# Fitting a nanobody to the helical face of an HPt domain protein

A surface that mixes exposed hydrocarbon with charged groups poses a chemical problem: a binder must cover the nonpolar parts while compensating any polar group it removes from water. The site considered here, on an HPt domain-containing protein from Magnetospirillum, is such a surface. It is mostly helical, with leucine, methionine and tryptophan near glutamates and arginines.

Target sequence: MGDDILDRAYLTEMRQWVGDGVFATLMAQAHDNLPPVMAEMLNAWQHGDGAAFLDLAHRMKGAASSVGCRALSLAAHSFMRDPRPAETVSGAEIEALGELTRASLKALRELADQPQEMPVPARPQ

Starting nanobody (VHH) sequence: QVQLVESGGGLVQAEGSLRLSCLVSGDIRNAWYMGWYRQAPGKQREFVARIYVLGKTEYADSVRGRFTISKDNSKKTLYLQMGSLQPEDTAVYYCRLSSVEEYWGQGTQVTVSS

In silico complex, binder last:
């Protein structure tokens, strides 16, 4: 219950800073960039390639964090904090990561499609 | 867009066999994994079997050794070969394809009589 799928404060600030058009572009880039990393992690896992799997977990953590996918970033980080050979990662764990990747992208799309909330007041000088 | 259509269900005697097919109206080469799930009356949908893009397979404990999942990319078809069927296997069986998007078939009924 403590793991929000998105870092909404980060994303709200980003949207206000870059504007709706650039924000939508960044969210579309996440849809293009995260799934290939997920696919590569699945391939490394299937081959038992632990070194590649850890490198890809690092890449997923960074890519997810940069677009405010908090839960996905934390899940990817968990593989790095307790590095295991890829063959010891269970099918349930890798499926959960795949489901979380899809859920994260769905949440980003829904956020990008919403009308922007009322502007945050300008910062005090 | 992807559509999944299951076939091969029906009524079979206990200890019998059935092969389920799932025809995909899209390219399964881009799937992360595909699988079969089932839902018996009054129960939650449960995992049966899964196949990953490079061929690694996983099975629920209740079907291991009796069921075999496979795919044929050229025919765009996922299969579930079910052997040694028992009345407890009676359920609607659903095909699932997982990628950036999630797709489910309409389901096919399997009924195992004692």
């Amino acid at each position: 219950m403590g793991d929000d799928i998105l870092d909404r404060a980060y994303l709200t600030e980003m949207r206000q800073w870059v504007g709706d058009g650039v924000f939508a572009t960044l969210m579309a880039q996440a849809h293009d960039n995260l799934p290939p990393v997920m696919a590569e992690m699945l391939n490394a896992w299937q081959h038992g390639d632990g070194a590649a799997f850890l490198d890809l977990a690092h890449r997923m953590k960074g890519a997810a964090s940069s677009v405010g996918c908090r839960a996905l970033s934390l899940a990817a980080h968990s593989f790095m904090r307790d590095p295991r050979p890829a063959e010891t990662v269970s099918g349930a764990e890798i499926e959960a990561l795949g489901e979380l990747t899809r859920a994260s992208l769905k949440a980003l799309r829904e956020l990008a499609d919403q009308p922007q909330e009322m502007p945050v007041p300008a910062r005090p000088q | 867009q992807v559509q999944l259509v299951e076939s091969g269900g029906g009524l079979v005697q206990a200890e019998g066999s059935l092969r389920l097919s799932c025809l995909v109206s899209g390219d399964i080469r881009n799937a992360w994994y595909m699988g079969w799930y089932r839902q018996a009356p009054g129960k939650q949908r449960e995992f049966v079997a899964r196949i990953y893009v490079l061929g690694k397979t996983e099975y629920a404990d209740s079907v291991r050794g009796r069921f075999t999942i496979s795919k044929d990319n050229s025919k765009k078809t996922l299969y579930l070969q079910m052997g040694s069927l028992q009345p407890e296997d009676t359920a609607v069986y659903y095909c699932r394809l997982s990628s950036v998007e999630e797709y489910w078939g309409q389901g096919t009924q399997v009924t195992v009589s004692s």

All structures and outcomes are computed, and none has been measured experimentally. Residues are numbered sequentially along each chain, without an antibody numbering scheme. Each mutant is made from, and compared with, the best design so far, called the template.

## CDR3 and CDR1 along the charged helix

The first mutation, S98A, removes a CDR3 hydroxyl that hydrogen-bonds to target R102. The result is a large predicted gain, and this mutant becomes the template. A98 only grazes target E99 and R102, while binder Y33 gains a hydrogen bond to the E99 backbone and binder R50 loses its salt bridge to target E95. The smaller side chain may let neighbouring residues settle better against the helix.

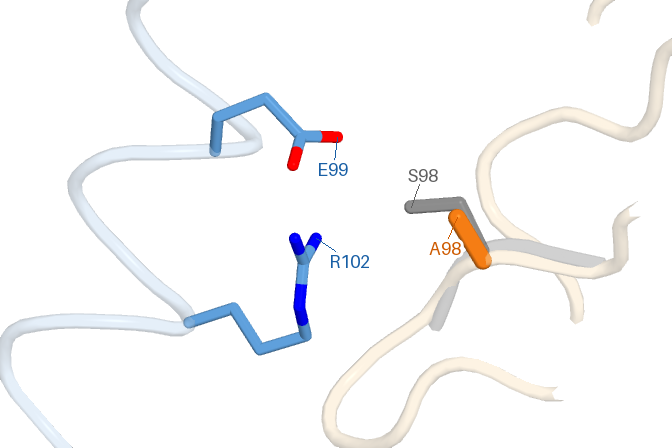
S98A beside target E99 and R102, with the old side chain in gray, the new one in orange and target residues in blue. Dashes in these pictures mark polar contacts in a single prediction; the text follows the consensus of the predictions, so the two can differ.

Y33G+V100N alters two loops. In CDR1, Y33 rests on target E95 and hydrogen-bonds to the E99 side chain and the backbone of both glutamates; in CDR3, V100 lies against target P35. The pair is expected to hurt badly, and the nanobody can no longer be placed reliably. Losing the tyrosine is a plausible cause, although the two effects cannot be separated.

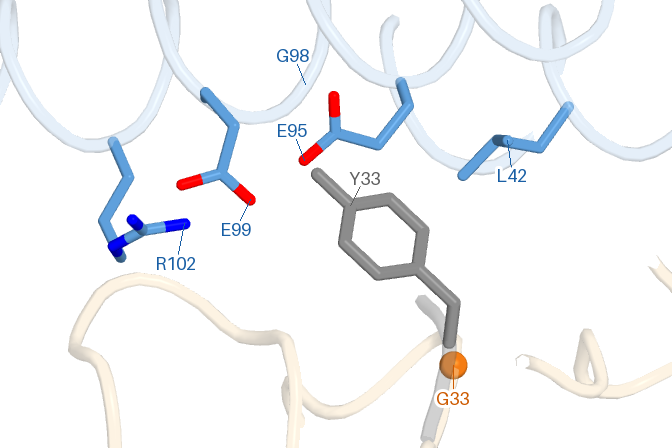
Y33G, laid onto the earlier design's pose, with target E95, G98 and E99.

Y33D exchanges the same tyrosine, with its hold on target E95 and E99, for aspartate. The predicted loss is large, and no dependable binding arrangement emerges. Aspartate probably cannot reproduce the ring's packing or the hydroxyl's reach, and it brings negative charge toward the glutamates.

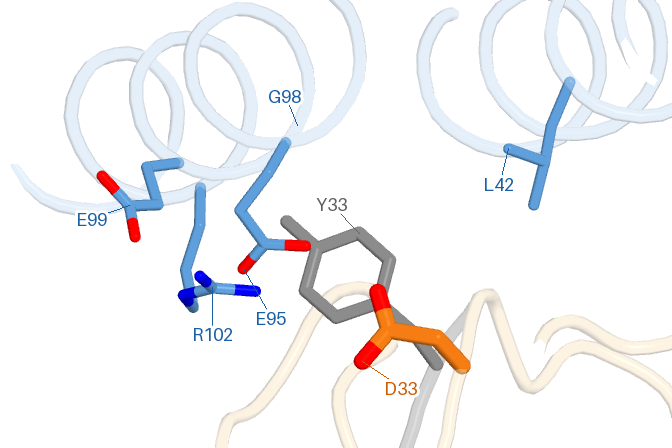
Y33D with target L42, E95, G98, E99 and R102.

## CDR2 around target W45 and G91

In Y52R+G55A, the tyrosine being replaced lies against target L42, W45, Q46 and I94 and hydrogen-bonds to the G91 backbone, while the backbone of binder G55 bonds to Q46. This mutant brings a large predicted loss, with its position on the target uncertain. Arginine may suit the largely nonpolar patch poorly, or alanine may strain the loop.

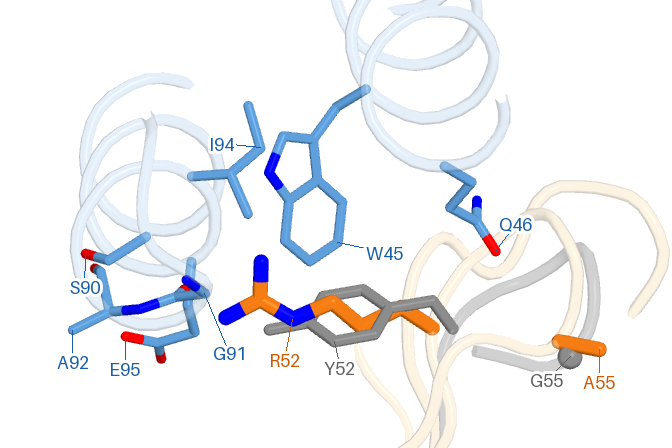
Y52R+G55A, laid onto the earlier design's pose, near target W45, Q46, G91 and I94.

E58Y replaces a binder glutamate that touches target G91 and hydrogen-bonds to its backbone. It is expected to hurt considerably. Y58 lies on target G91 and A92 without that bond; binder Y33 also loses its bonds to the target backbone, and binder L54 leaves target N43. The bulky ring may shift the nanobody on the site.

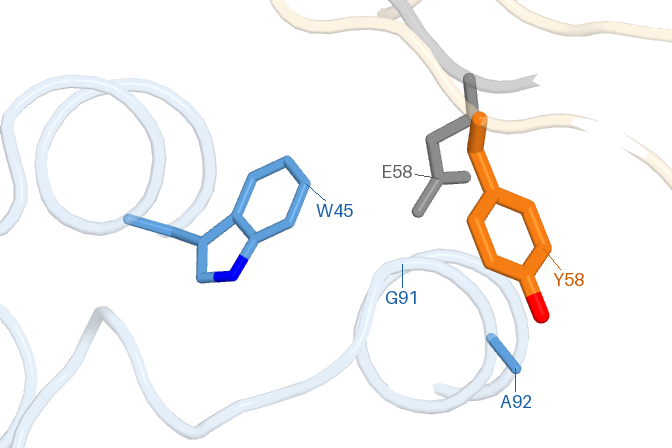
E58Y with target W45, G91 and A92.

L54I+A98S changes a leucine that contacts target N43 and Q46, bonding to Q46 through its backbone, and restores serine where alanine skims target E99 and R102. A large predicted loss follows, without a trustworthy model of the complex. Undoing S98A probably contributes, and the isoleucine's own effect is unknown.

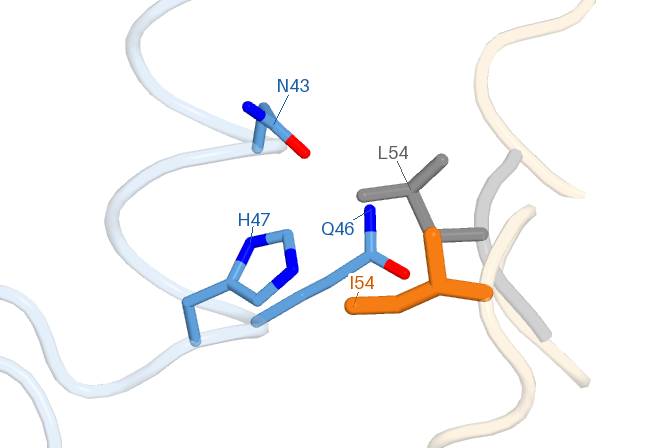
L54I beside target N43, Q46 and H47.

Y52F+V53Q removes the hydroxyl with which binder Y52 bonds to target G91, and replaces a valine that only brushes target N43 and Q46. Together the mutations are expected to help, and both enter the template. F52 keeps the contacts with target L42, W45, Q46 and I94 and rests on G91, while Q53 stays peripheral. Binder E58 gains a bond to the target A92 backbone, and binder G55 loses its bond to Q46. The ring seems to matter more than its hydroxyl, though neither mutation can be credited alone.

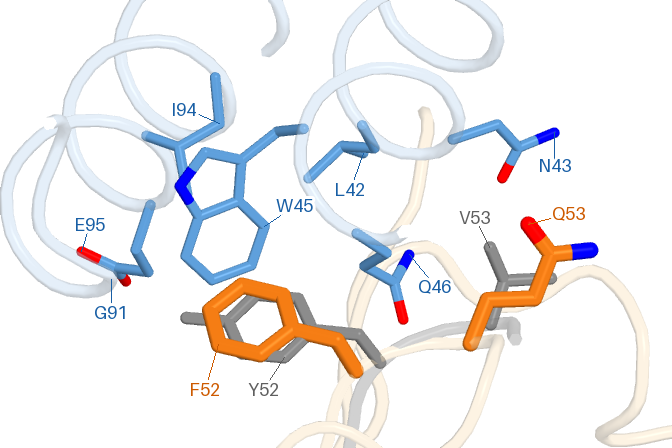
Y52F+V53Q with target L42, N43, W45, Q46, G91 and I94.

## CDR3 and CDR1 across the helical face

Binder R96 forms salt bridges with target E95 and E99 but also sits near the positive target R102. Neutralizing it with R96Q gives a predicted loss. Glutamine makes no lasting contact, and binder Y33 loses its hydrogen bonds to both glutamates. Attraction to the acidic pair apparently outweighs the nearby repulsion and may help position the tyrosine.

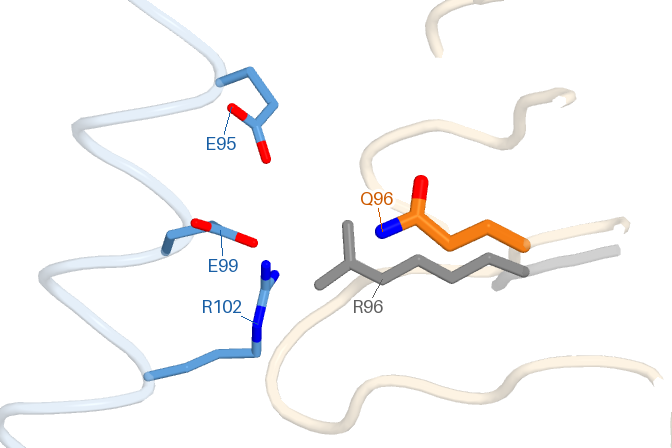
R96Q with target E95, E99 and R102.

W32F shrinks the CDR1 aromatic residue that spans target P35, M38, L42, G98 and T101. Its predicted loss is large, and the binding mode becomes unclear. A phenyl ring is probably too small to fill the space that the indole covers between the helices.

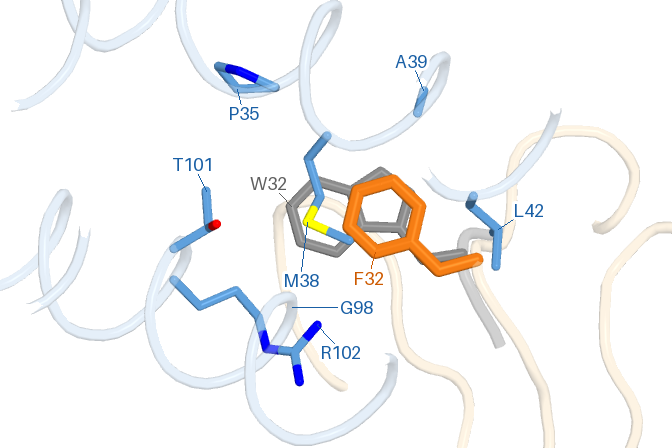
W32F among target P35, M38, L42, G98 and T101.

E102W replaces a binder glutamate that lies against target R102, close to the like charge of target E99. The mutation is expected to hurt greatly, and it leaves no convincing placement. Any relief from repulsion may be outweighed by the added bulk or by lost attraction to the arginine.

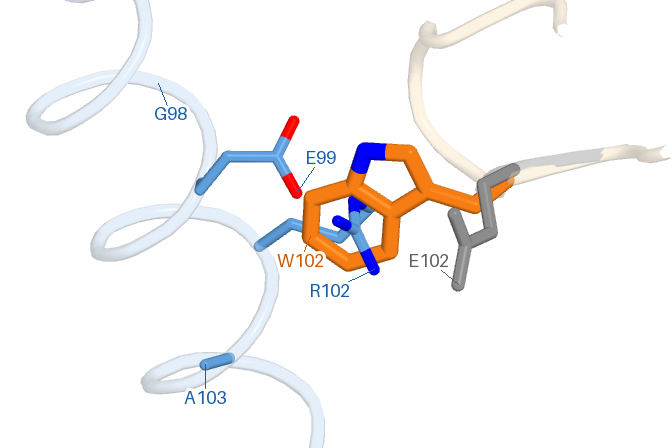
E102W, laid onto the earlier design's pose, near target E99, R102 and A103.

With V100Y, an aromatic side chain replaces the compact valine touching target H31 and P35. The outcome is a large predicted loss. Y100 nevertheless keeps those contacts, hydrogen-bonds to H31 and reaches target L105, while binder E101 loses its salt bridge to target R109. The local contacts do not explain the result, although the ring may displace CDR3.

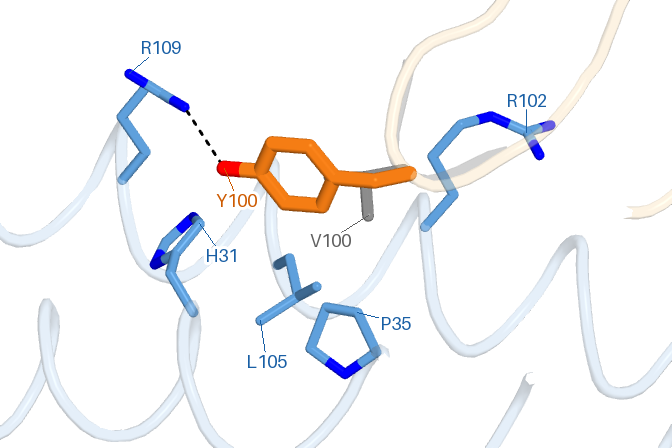
V100Y with target H31, P35, L105 and R109.

Y33W+E102M replaces both the tyrosine bonded to target E95 and E99 and the glutamate resting on target R102. A heavy loss is predicted, with no reliable geometry to inspect. Both mutations put more hydrophobic groups against a charged surface, and either could be responsible.

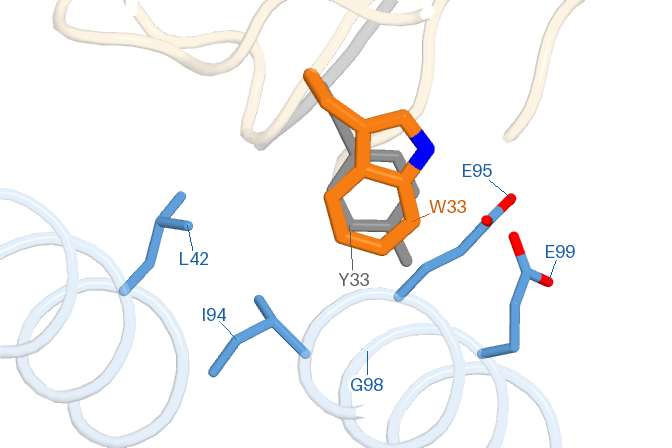
Y33W with target L42, I94, E95, G98 and E99.

## CDR2 and the neighbouring polar contacts

K56S shortens a CDR2 lysine that lies along target W45 and Q46. This is expected to hurt. S56 touches Q46, and the backbones of binder G55 and S56 now hydrogen-bond to it, but the contact with W45 is gone. The lysine's hydrocarbon stem against the indole may be worth more than the added bonds.

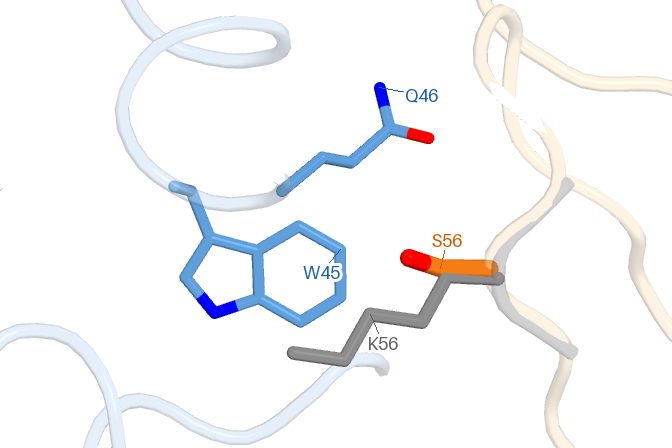
K56S beside target W45 and Q46.

Y33W+F52M changes the tyrosine on target E95 and E99 together with the phenylalanine on target L42, W45, Q46, G91 and I94. The combination carries a large predicted loss. W33 touches target E95 and G98 without the tyrosine's hydrogen bonds, and M52 reaches only W45 and Q46. A new bond from binder Y37 to E95 apparently cannot compensate for the contacts lost at both positions.

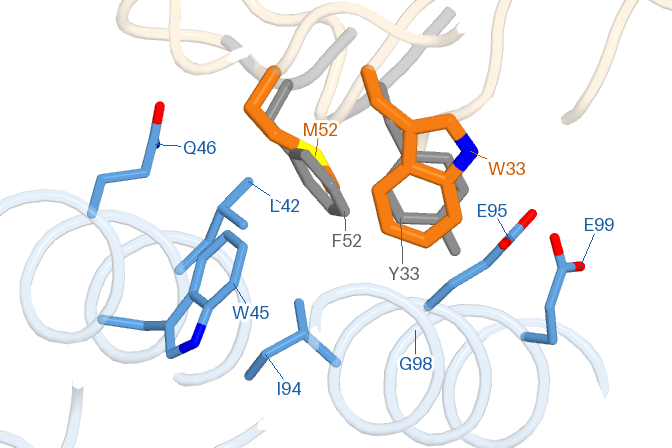
Y33W+F52M with target L42, W45, Q46, I94, E95 and E99.

Y33R+E101D puts a positive charge where tyrosine meets target E95 and E99, and shortens the binder glutamate paired with target R109. These mutations are expected to hurt severely, and the nanobody's position is left unresolved. Complementary charge may be no substitute for the tyrosine's shape, though the shorter acid could also contribute.

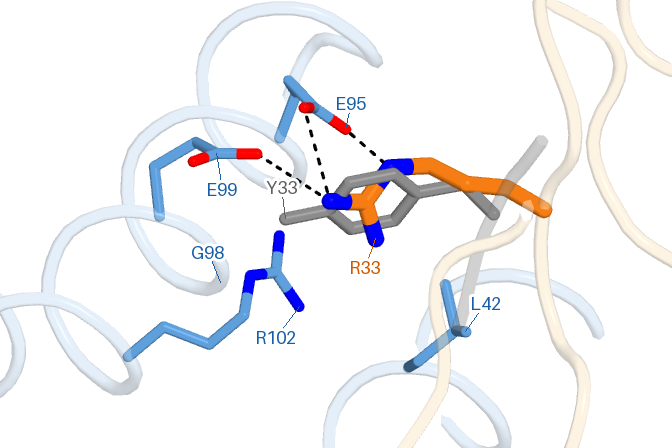
Y33R with target E95, G98, E99 and R102.

R50T+L54S replaces the arginine resting on target E95 and the leucine that contacts target N43 and Q46. The pair yields a predicted gain and is carried forward. T50 hydrogen-bonds to E95, while S54 keeps the backbone bond to Q46 and adds a side-chain bond. The backbone of binder Q53 also bonds to Q46. In exchange, binder F52 leaves Q46, binder E58 loses its bond to target A92, and binder R96 loses its salt bridge to E95. Small hydroxyl groups may fit these polar partners better, but their separate contributions are unknown.

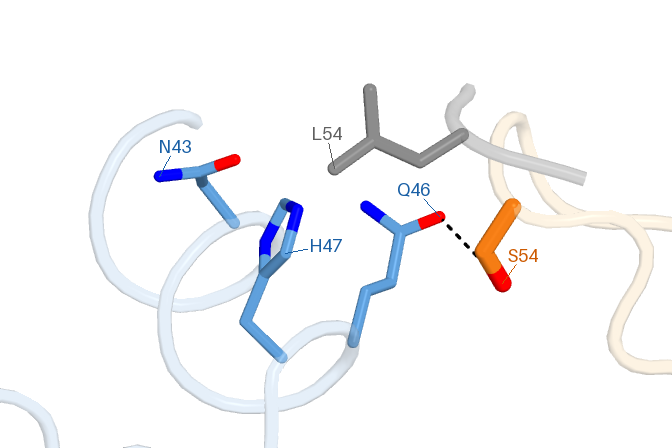
L54S beside target N43, Q46 and H47.

## The assembled interface

The best design overall is S98A+Y52F+V53Q+R50T+L54S, which has a confidently modelled interface and a large predicted gain over the starting nanobody.

Final sequence: QVQLVESGGGLVQAEGSLRLSCLVSGDIRNAWYMGWYRQAPGKQREFVATIFQSGKTEYADSVRGRFTISKDNSKKTLYLQMGSLQPEDTAVYYCRLASVEEYWGQGTQVTVSS

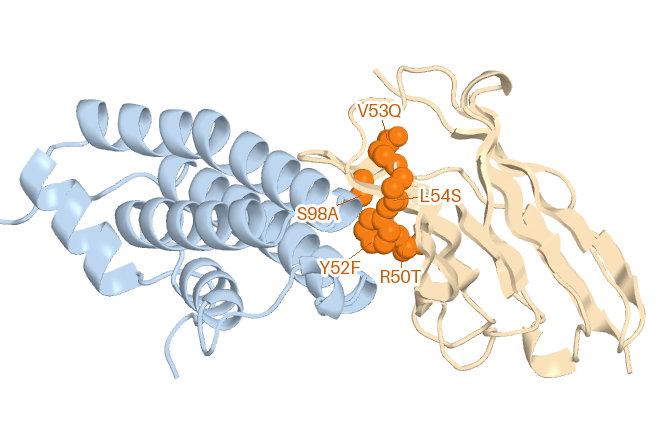
The whole final complex, with the target in pale blue, the binder in pale orange and side chains that differ from the start as orange spheres.

## What this target wants from a binder

The predictions favor an aromatic core on the binder. W32 spans the target's nonpolar surface around M38 and L42, F52 covers target W45 and I94, and Y33 combines packing with hydrogen bonds at target E95 and E99. Around this core they favor a positive R96 near the target's glutamates, a long K56 against target W45, E58 at the target G91 backbone, and compact side chains at binder positions 98 and 100. Binder T50 and S54, tested only together, offer hydroxyls to target E95 and Q46.

The predictions argue against shrinking binder W32, neutralizing R96, shortening K56, or adding aromatic bulk at binder positions 58, 100 and 102. Every mutant lacking Y33 also shows a large predicted loss, although only Y33D tests that position alone. Added contacts at the edge of the site do not by themselves bring a predicted gain, and the favored designs keep an aromatic residue at each core position.